# Engineering an antibody Fv against a Desulfovibrionaceae amino acid-binding protein

The target was an amino acid-binding protein from Desulfovibrionaceae, or possibly one domain of it. Its binding site comprised a short proline-containing loop, the flanking helix ends and a second loop nearby.

Target sequence: MLSELTRIVHNIVLDNPVPAKALAKEIGKPYSTLLREINPYDTGAKLGVETLLQIMKCTGNIRPLEYMAEQMGCRLERDAKPMRASRMRENVFAEMRD

Starting Fv: VH: EVQLQESGPSLVKPSQTLSLTCSVTGDSVTSNAWSWIRKFPGNKLEYMGYILYNGRTYYHPSLKSRISITRDTSKNQYYLQLNSVTTEDTATYYCASASGNVWGAGTTVTVSS VL: DIVLTQSPATLSVTPGDSVSLSCRASQSIEDSLHWYQQKSHESPRLLIKYMNTLLSGIPSRFSGSGSGTDFTLSINSVETEDFGMYFCQQRFDEPQTFGGGTKLEIK

In silico complex, binder last:
Amino acid sequence: MLSELTRIVHNIVLDNPVPAKALAKEIGKPYSTLLREINPYDTGAKLGVETLLQIMKCTGNIRPLEYMAEQMGCRLERDAKPMRASRMRENVFAEMRD
Amino acid sequence: EVQLQESGPSLVKPSQTLSLTCSVTGDSVTSNAWSWIRKFPGNKLEYMGYILYNGRTYYHPSLKSRISITRDTSKNQYYLQLNSVTTEDTATYYCASASGNVWGAGTTVTVSS
Amino acid sequence: DIVLTQSPATLSVTPGDSVSLSCRASQSIEDSLHWYQQKSHESPRLLIKYMNTLLSGIPSRFSGSGSGTDFTLSINSVETEDFGMYFCQQRFDEPQTFGGGTKLEIK
């Protein structure tokens, strides 16, 4: 894992408006475990691909994906017809729609 | 450098709808998450809600029946609509980045006859 | 809702004094506590995020400490530009809430 990707994700989690408790619930991890996994200085915890995907879905921030595309010499394009949230959503989105 | 500027009426009559605009410069309105926060007389702050990168919204439960937060990417703006206002909605309204790093200057709205 | 109780409501000090402002949460919010300064006729300014992370451009005389339910903003050697309102905010659970504020004023 490159520390720059982990730093990007760390900043997203700290700066996103979804409260810490709701974020941890959607990801399916205790908040303290999530914080260890996104800590670029924690050599014992690793950020998994599934967790990264859930962070992007929960926050709506795709900067980690953009960084990965840049590292591969690619650009991102959004679909012309956006993917419906209901097909991608889990319980957290239903709770947050209120 | 990201800058936010609120605009809208300073006086609104009870039962009407308060509509405010936040103009975003230095960033795309879809590249961040954005919030509305208000400060009542007496220095009480209330986090009204936010709109995420993907357009999903959250609203404070006490406001959920009458609040709407939306955005317009072509104008690079996001909006607050608060229906059926009362004098208790008199406050200074701020737009802010959701992280709290950047705030608008605030706009004072008085609700009175 | 998570209630944040700030104390004291008002602190009257002379420039050069060191002060501590308290924010107490009605339940544990871990380290999801943030501090803002708001001077007269200005918008709020984020000073500290996540209990003790000082934002860029904020003087090192500001610091934060605490955890769980009991949090402190400390100002070492208050300067004249530091007078104003200080608010804490929790971002642990919805709705996000603010404390009632502490007014730091010149004695």

All structures and effects on binding described here were computed by a prediction model, not measured in a laboratory. Numbering is sequential along each chain, and binder residues are marked VH or VL, while unmarked residues belong to the target. Each candidate was built from and compared with the template, the best design up to that point.

## 1. VL Phe92→Tyr

In CDR-L3, VL Phe92 lay against Lys21 and made main-chain hydrogen bonds with Ala20 and Lys21. After its replacement by tyrosine, predicted affinity held, and the starting Fv remained the template. Tyrosine lost the Ala20 bond but kept the Lys21 interactions, suggesting that its hydroxyl added little.

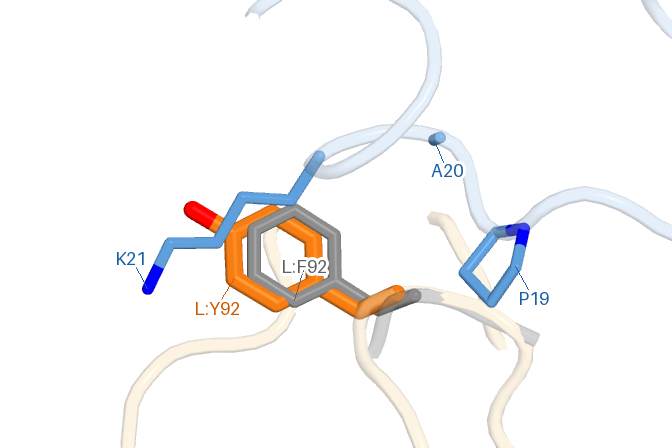
VL Phe92→Tyr, with the old side chain in gray, the new one in orange, and target Pro19, Ala20 and Lys21 in blue. Each close-up shows one of several predicted models, with close polar atoms joined by dashes; the text goes by what most predictions agree on, which may be fewer bonds.

## 2. VH Ala98→Gly

VH Ala98, in CDR-H3, rested on Pro17. Computed against the template, the glycine replacement was positive for binding and was carried forward. Glycine only grazed Asp15, Asn16 and Pro17, but VH Ser99 gained a main-chain hydrogen bond with Asp15, and VL Gln96 reached Pro19. VL Arg91 lost its bond to Asp15. Removing the methyl group may have given the target loop room to settle.

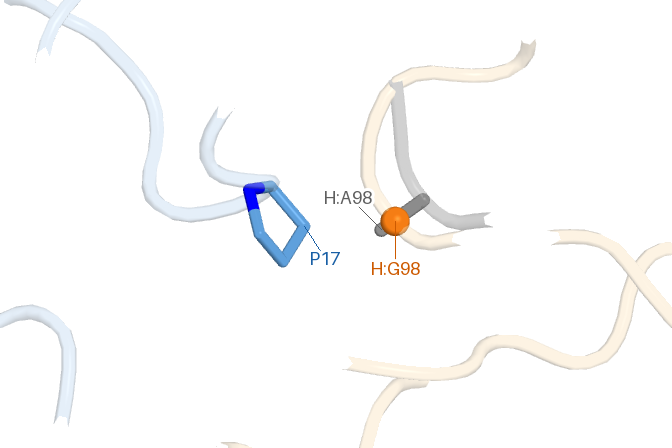
VH Ala98→Gly beside target Pro17.

## 3. VH Thr30→Ser

VH Thr30, in CDR-H1, had no consistent target contact. With serine there, predicted binding came out about equal to that of the template, which was retained. Serine merely brushed Arg78, so the position was probably peripheral.

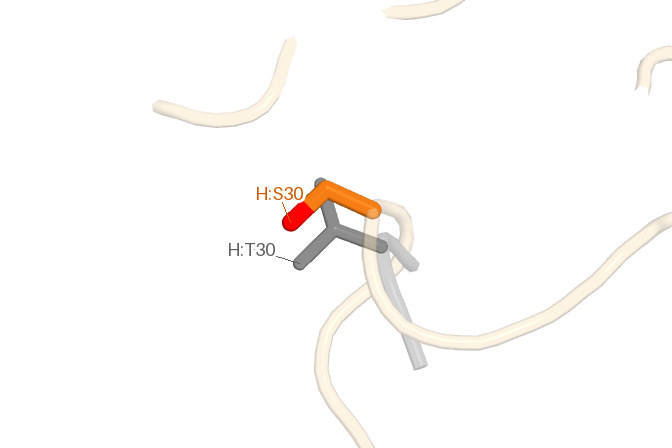
VH Thr30→Ser, with no target residue near enough to draw.

## 4. VH Tyr50→Val + VL Asp93→Leu

VH Tyr50, in CDR-H2, covered Pro17 and Val18, while VL Asp93, in CDR-L3, formed a salt bridge with Lys21. The candidate was classified by prediction as strongly affinity-reducing and was discarded. No reliable pose emerged. Losing the aromatic surface, the charge pair or both could have been responsible.

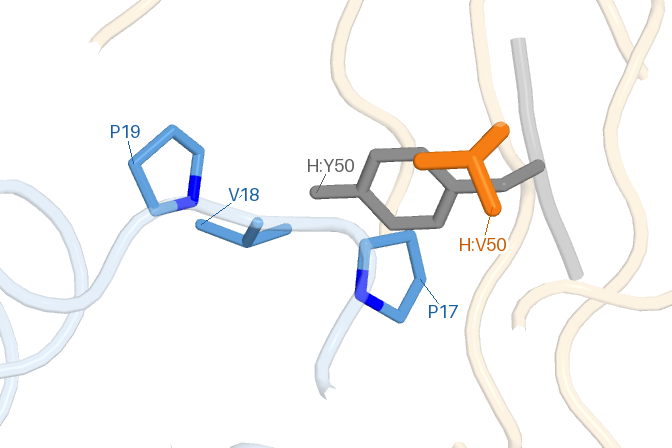
VH Tyr50→Val with target Pro17, Val18 and Pro19.

## 5. VH Gly98→Leu + VL Tyr50→Trp

VH Gly98 skimmed Asp15 through Pro17, and VL Tyr50, in CDR-L2, lay against Leu14 and hydrogen-bonded to its backbone. With both replacements, the complex was predicted to form far less readily, and the template stood. The Fv could not be placed with confidence. Leucine may have crowded the target loop, and the bulkier tryptophan lacked tyrosine's hydroxyl, but neither effect was isolated.

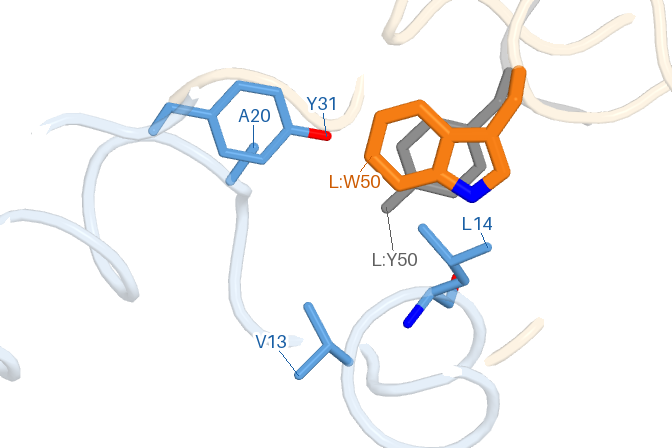
VL Tyr50→Trp, laid onto the template's pose, with target Val13, Leu14, Ala20 and Tyr31.

## 6. VH Leu52→Phe + VL Glu94→Met

VH Leu52, in CDR-H2, nestled among Pro17, Val18 and Thr59, and VL Glu94, in CDR-L3, touched Pro19. As a result of these replacements, predicted affinity decreased sharply, and neither was kept. There was no dependable pose to inspect. A rigid ring may have fitted leucine's space poorly, although methionine could also have contributed.

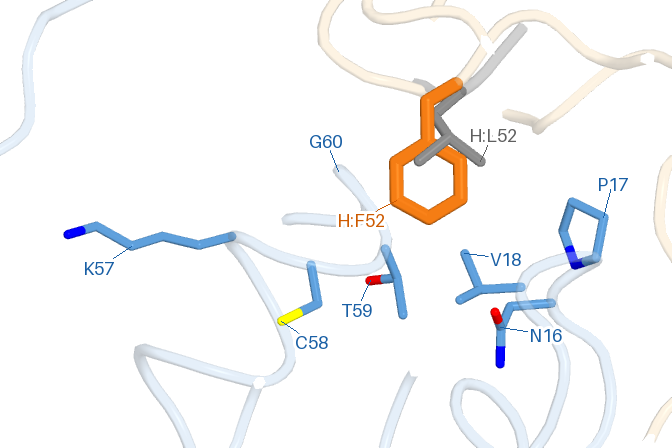
VH Leu52→Phe, laid onto the template's pose, with target residues including Pro17, Val18 and Thr59.

## 7. VH Tyr50→Asp + VH Tyr53→Asp

Within CDR-H2, VH Tyr50 contacted Pro17 and Val18, while VH Tyr53 lay over Gly60 and Asn61 and hydrogen-bonded to the latter. Computed against the template, the aspartate pair was negative for binding and was dropped. The pose shifted, with VH Asp50 retaining only Pro17 and VH Asp53 only Gly60, and VH Ser99 left Asp15. Small, charged side chains probably substituted poorly for rings, despite new contacts elsewhere with Lys57 and Ala22.

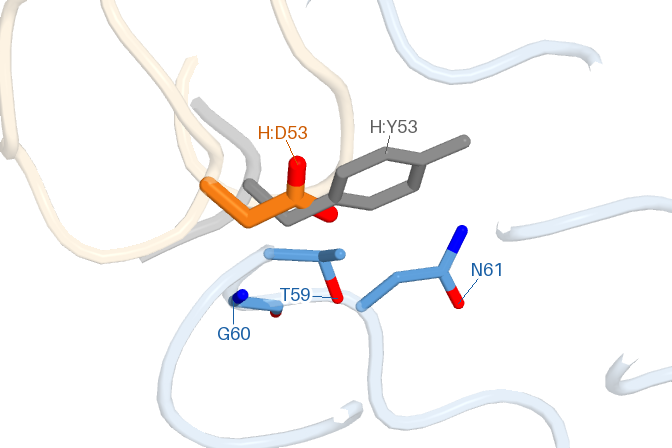
VH Tyr53→Asp with target Thr59, Gly60 and Asn61.

## 8. VH Leu52→Ile + VH Ser99→Val

VH Leu52 touched Pro17, Val18 and Thr59, and VH Ser99, in CDR-H3, met Asp15 through packing and a main-chain bond. With these replacements, modelled binding came out weaker, so the template was retained. Isoleucine kept only Thr59, and valine touched Asp15 and Asn16 without the bond. CDR-L3 also lost main-chain bonds to Ala20 and Lys21. Branching close to the backbone, at either position, may have disturbed the fit.

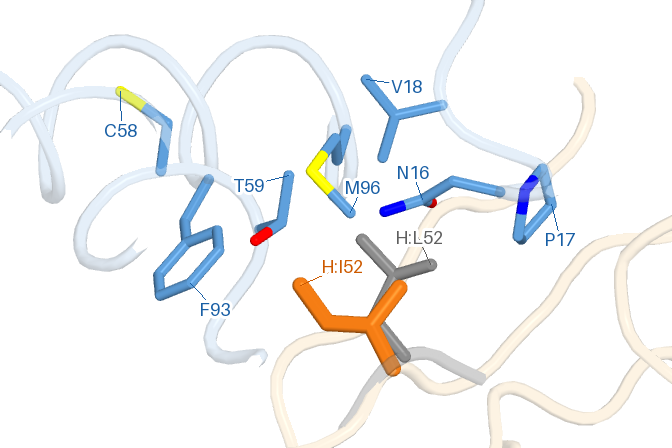
VH Leu52→Ile with target residues including Pro17, Val18 and Thr59.

## 9. VH Tyr53→Gln + VL Ser32→Asn

VH Tyr53 engaged Gly60 and Asn61, whereas VL Ser32, in CDR-L1, scarcely reached Ala20 and Tyr31. The prediction classed this candidate as affinity-enhancing, and both replacements joined VH Gly98 in the template. Glutamine kept the packing without the Asn61 hydrogen bond, and asparagine hydrogen-bonded to Tyr31. The VH Ser99 bond to Asp15 and the VL Gln96 contact with Pro19 disappeared. Neutral amides may have suited these polar neighbours, but neither replacement could be credited alone.

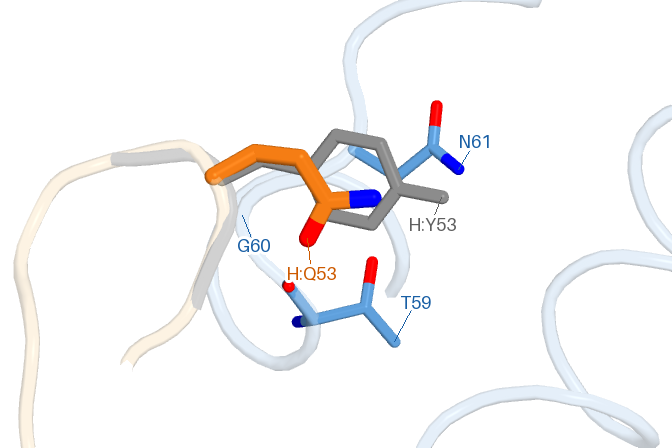
VH Tyr53→Gln, with the old binder laid onto the new pose, beside target Thr59, Gly60 and Asn61.

## 10. VH Gln53→Gly + VH Gly55→Ser

VH Gln53 rested on Gly60 and Asn61, while its CDR-H2 neighbour VH Gly55 had no stable contact. After both replacements, the complex was expected to form about as readily, and the template stood. VH Gly53 only brushed Gly60, and serine remained free. CDR-L1 lost its Tyr31 contacts, perhaps offset by regained main-chain bonds to Asp15 and Ala20.

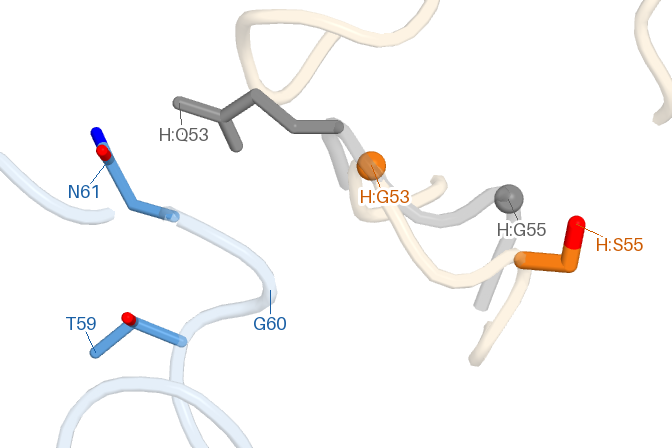
VH Gln53→Gly + VH Gly55→Ser with target Thr59, Gly60 and Asn61.

## 11. VH Gly55→Leu

VH Gly55 made no lasting contact with the target. On its replacement by leucine, predicted affinity held, leaving the template unchanged. Leucine found no partner either, presumably because it lay outside the interface.

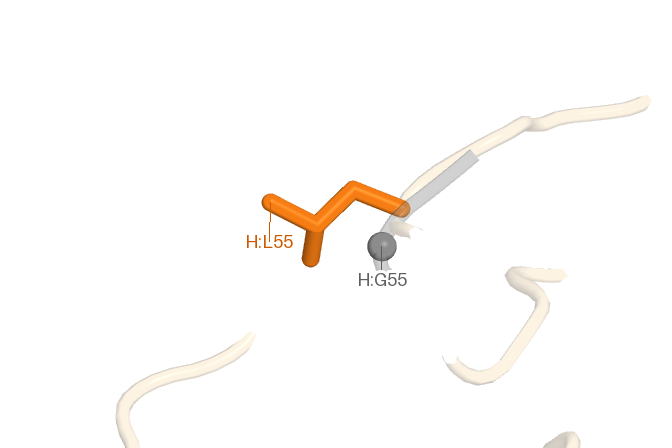
VH Gly55→Leu, with no target residue within drawing range.

## 12. VL Arg91→Ser

VL Arg91, in CDR-L3, shared a main-chain hydrogen bond with Ala20. Computed against the template, serine was flat for binding and was not adopted. The bond survived, suggesting that it did not need arginine's long, charged side chain. Elsewhere, main-chain bonds to Asp15 and Ala20 returned, while VL Glu30 left Tyr31.

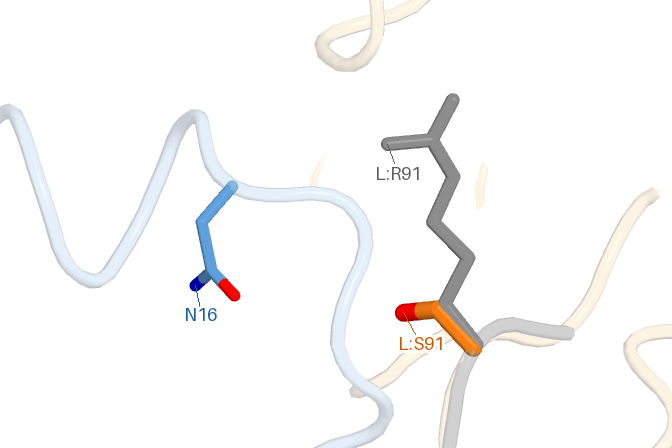
VL Arg91→Ser beside target Asn16.

## 13. VH Tyr50→Val + VH Leu52→Gly

Both original residues covered Pro17 and Val18, and VH Leu52 also reached Thr59. With valine and glycine, predicted binding came out far weaker than for the template, which was kept. Valine touched only Pro17, and glycine had no persistent contact. VH Tyr58 picked up Val18 and Glu26, but contacts with Asp15 and Tyr31 were lost. The likeliest cause was the reduced hydrophobic cover over the target loop.

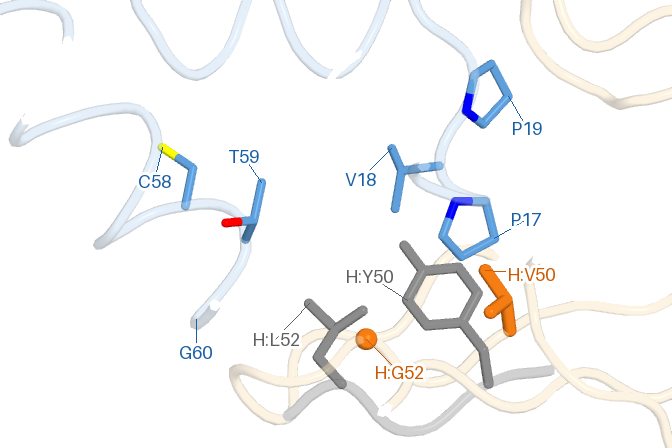
VH Tyr50→Val + VH Leu52→Gly with target residues including Pro17, Val18 and Thr59.

## 14. VH Thr30→Ser + VH Ser99→Asn

VH Thr30 had no regular partner, and VH Ser99 leaned on Asp15. The candidate was classified by prediction as affinity-neutral and was not carried forward. VH Ser30 stayed free, asparagine preserved the Asp15 contact, and VL Phe92 regained its Ala20 bond. A compact polar residue seemed sufficient beside Asp15.

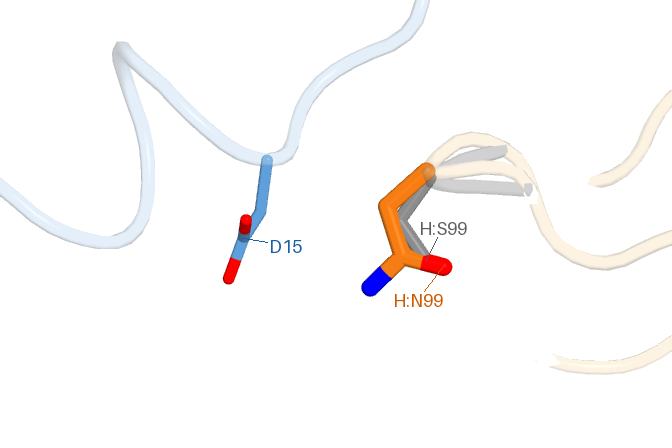
VH Ser99→Asn beside target Asp15.

## 15. VL Asp31→Ile + VL Phe92→Asp

VL Asp31, in CDR-L1, lightly touched target Tyr31, and VL Phe92 met Lys21 through packing and a main-chain bond. With both replaced, the complex was predicted to form about as readily, so the template stayed. Isoleucine had no stable contact, while VL Asp92 lay against Lys21 and formed a salt bridge with it. That gain may have balanced lost main-chain bonds to Ala20 and Lys21. Tyr31 switched its hydrogen bond from VL Asn32 to VL Glu30.

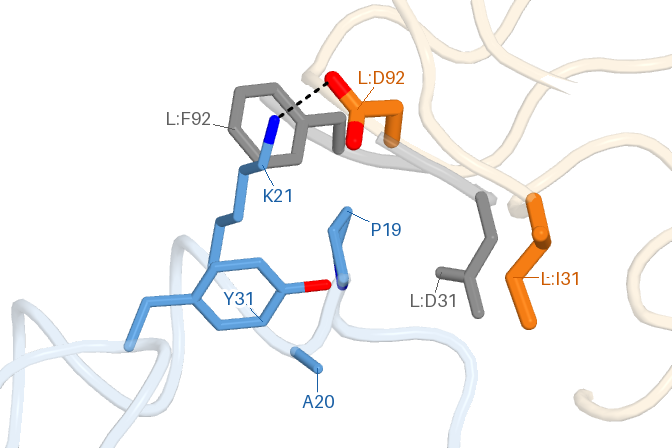
VL Asp31→Ile + VL Phe92→Asp with target Pro19, Ala20, Lys21 and Tyr31.

## 16. VL Asp31→Ala + VL Arg91→Gly

VL Asp31 grazed target Tyr31, and VL Arg91 bonded through its backbone to Ala20. Following these replacements, predicted affinity held, and neither was adopted. Alanine made no consistent contact, and glycine kept the Ala20 bond. Contacts gained elsewhere with Lys57, Ala20 and Pro19 may have compensated for those lost with Tyr31.

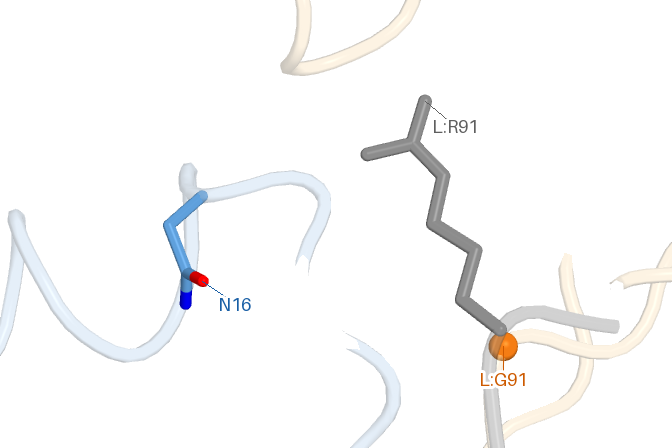
VL Arg91→Gly beside target Asn16.

## The final design and what the target favors

The best design was candidate 9, carrying VH Ala98→Gly + VH Tyr53→Gln + VL Ser32→Asn. Its predicted binding was far better than that of the starting Fv, and its interface was modelled with moderate confidence.

Final Fv: VH: EVQLQESGPSLVKPSQTLSLTCSVTGDSVTSNAWSWIRKFPGNKLEYMGYILQNGRTYYHPSLKSRISITRDTSKNQYYLQLNSVTTEDTATYYCASGSGNVWGAGTTVTVSS VL: DIVLTQSPATLSVTPGDSVSLSCRASQSIEDNLHWYQQKSHESPRLLIKYMNTLLSGIPSRFSGSGSGTDFTLSINSVETEDFGMYFCQQRFDEPQTFGGGTKLEIK

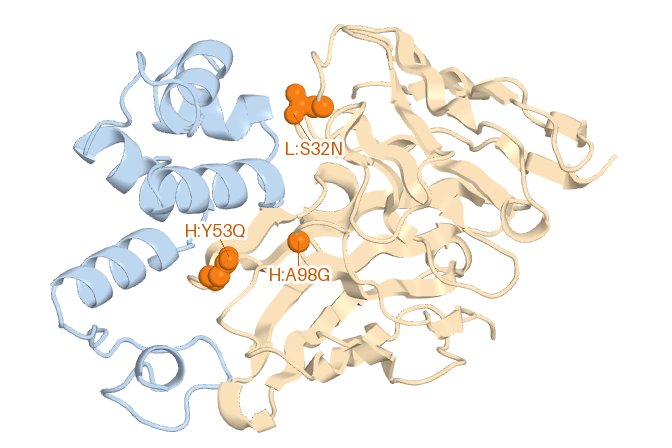
The final complex, with the target in pale blue, the binder in pale orange, and side chains that differ from the start as orange spheres.

The predictions favored hydrophobic cover over Pro17 and Val18, supplied by aromatic VH Tyr50 and aliphatic VH Leu52. They also favored glycine at VH position 98, the only replacement that helped when tested alone, and accepted serine or asparagine at VH position 99. The amides VH Gln53 and VL Asn32 were favored as a pair, although the Tyr31 hydrogen bond appeared dispensable.

Around this core, VL Tyr50 held Leu14, and salt bridges joined VL Lys49 to Asp15, VL Asp93 to Lys21 and VH Arg56 to Glu26, though none of these was tested in isolation. VH positions 30 and 55 and VL positions 31, 91 and 92 tolerated the replacements tried.

The predictions argued most consistently against shrinking VH Tyr50 or reshaping VH Leu52. They also cautioned against bulk at VH position 98 or VL position 50, valine at VH position 99, aspartate at VH position 53 and loss of the VL Asp93 charge. Because all these warnings came from paired replacements, the course the predictions best supported was to preserve the whole fit around Pro17 and Val18 and vary its edges.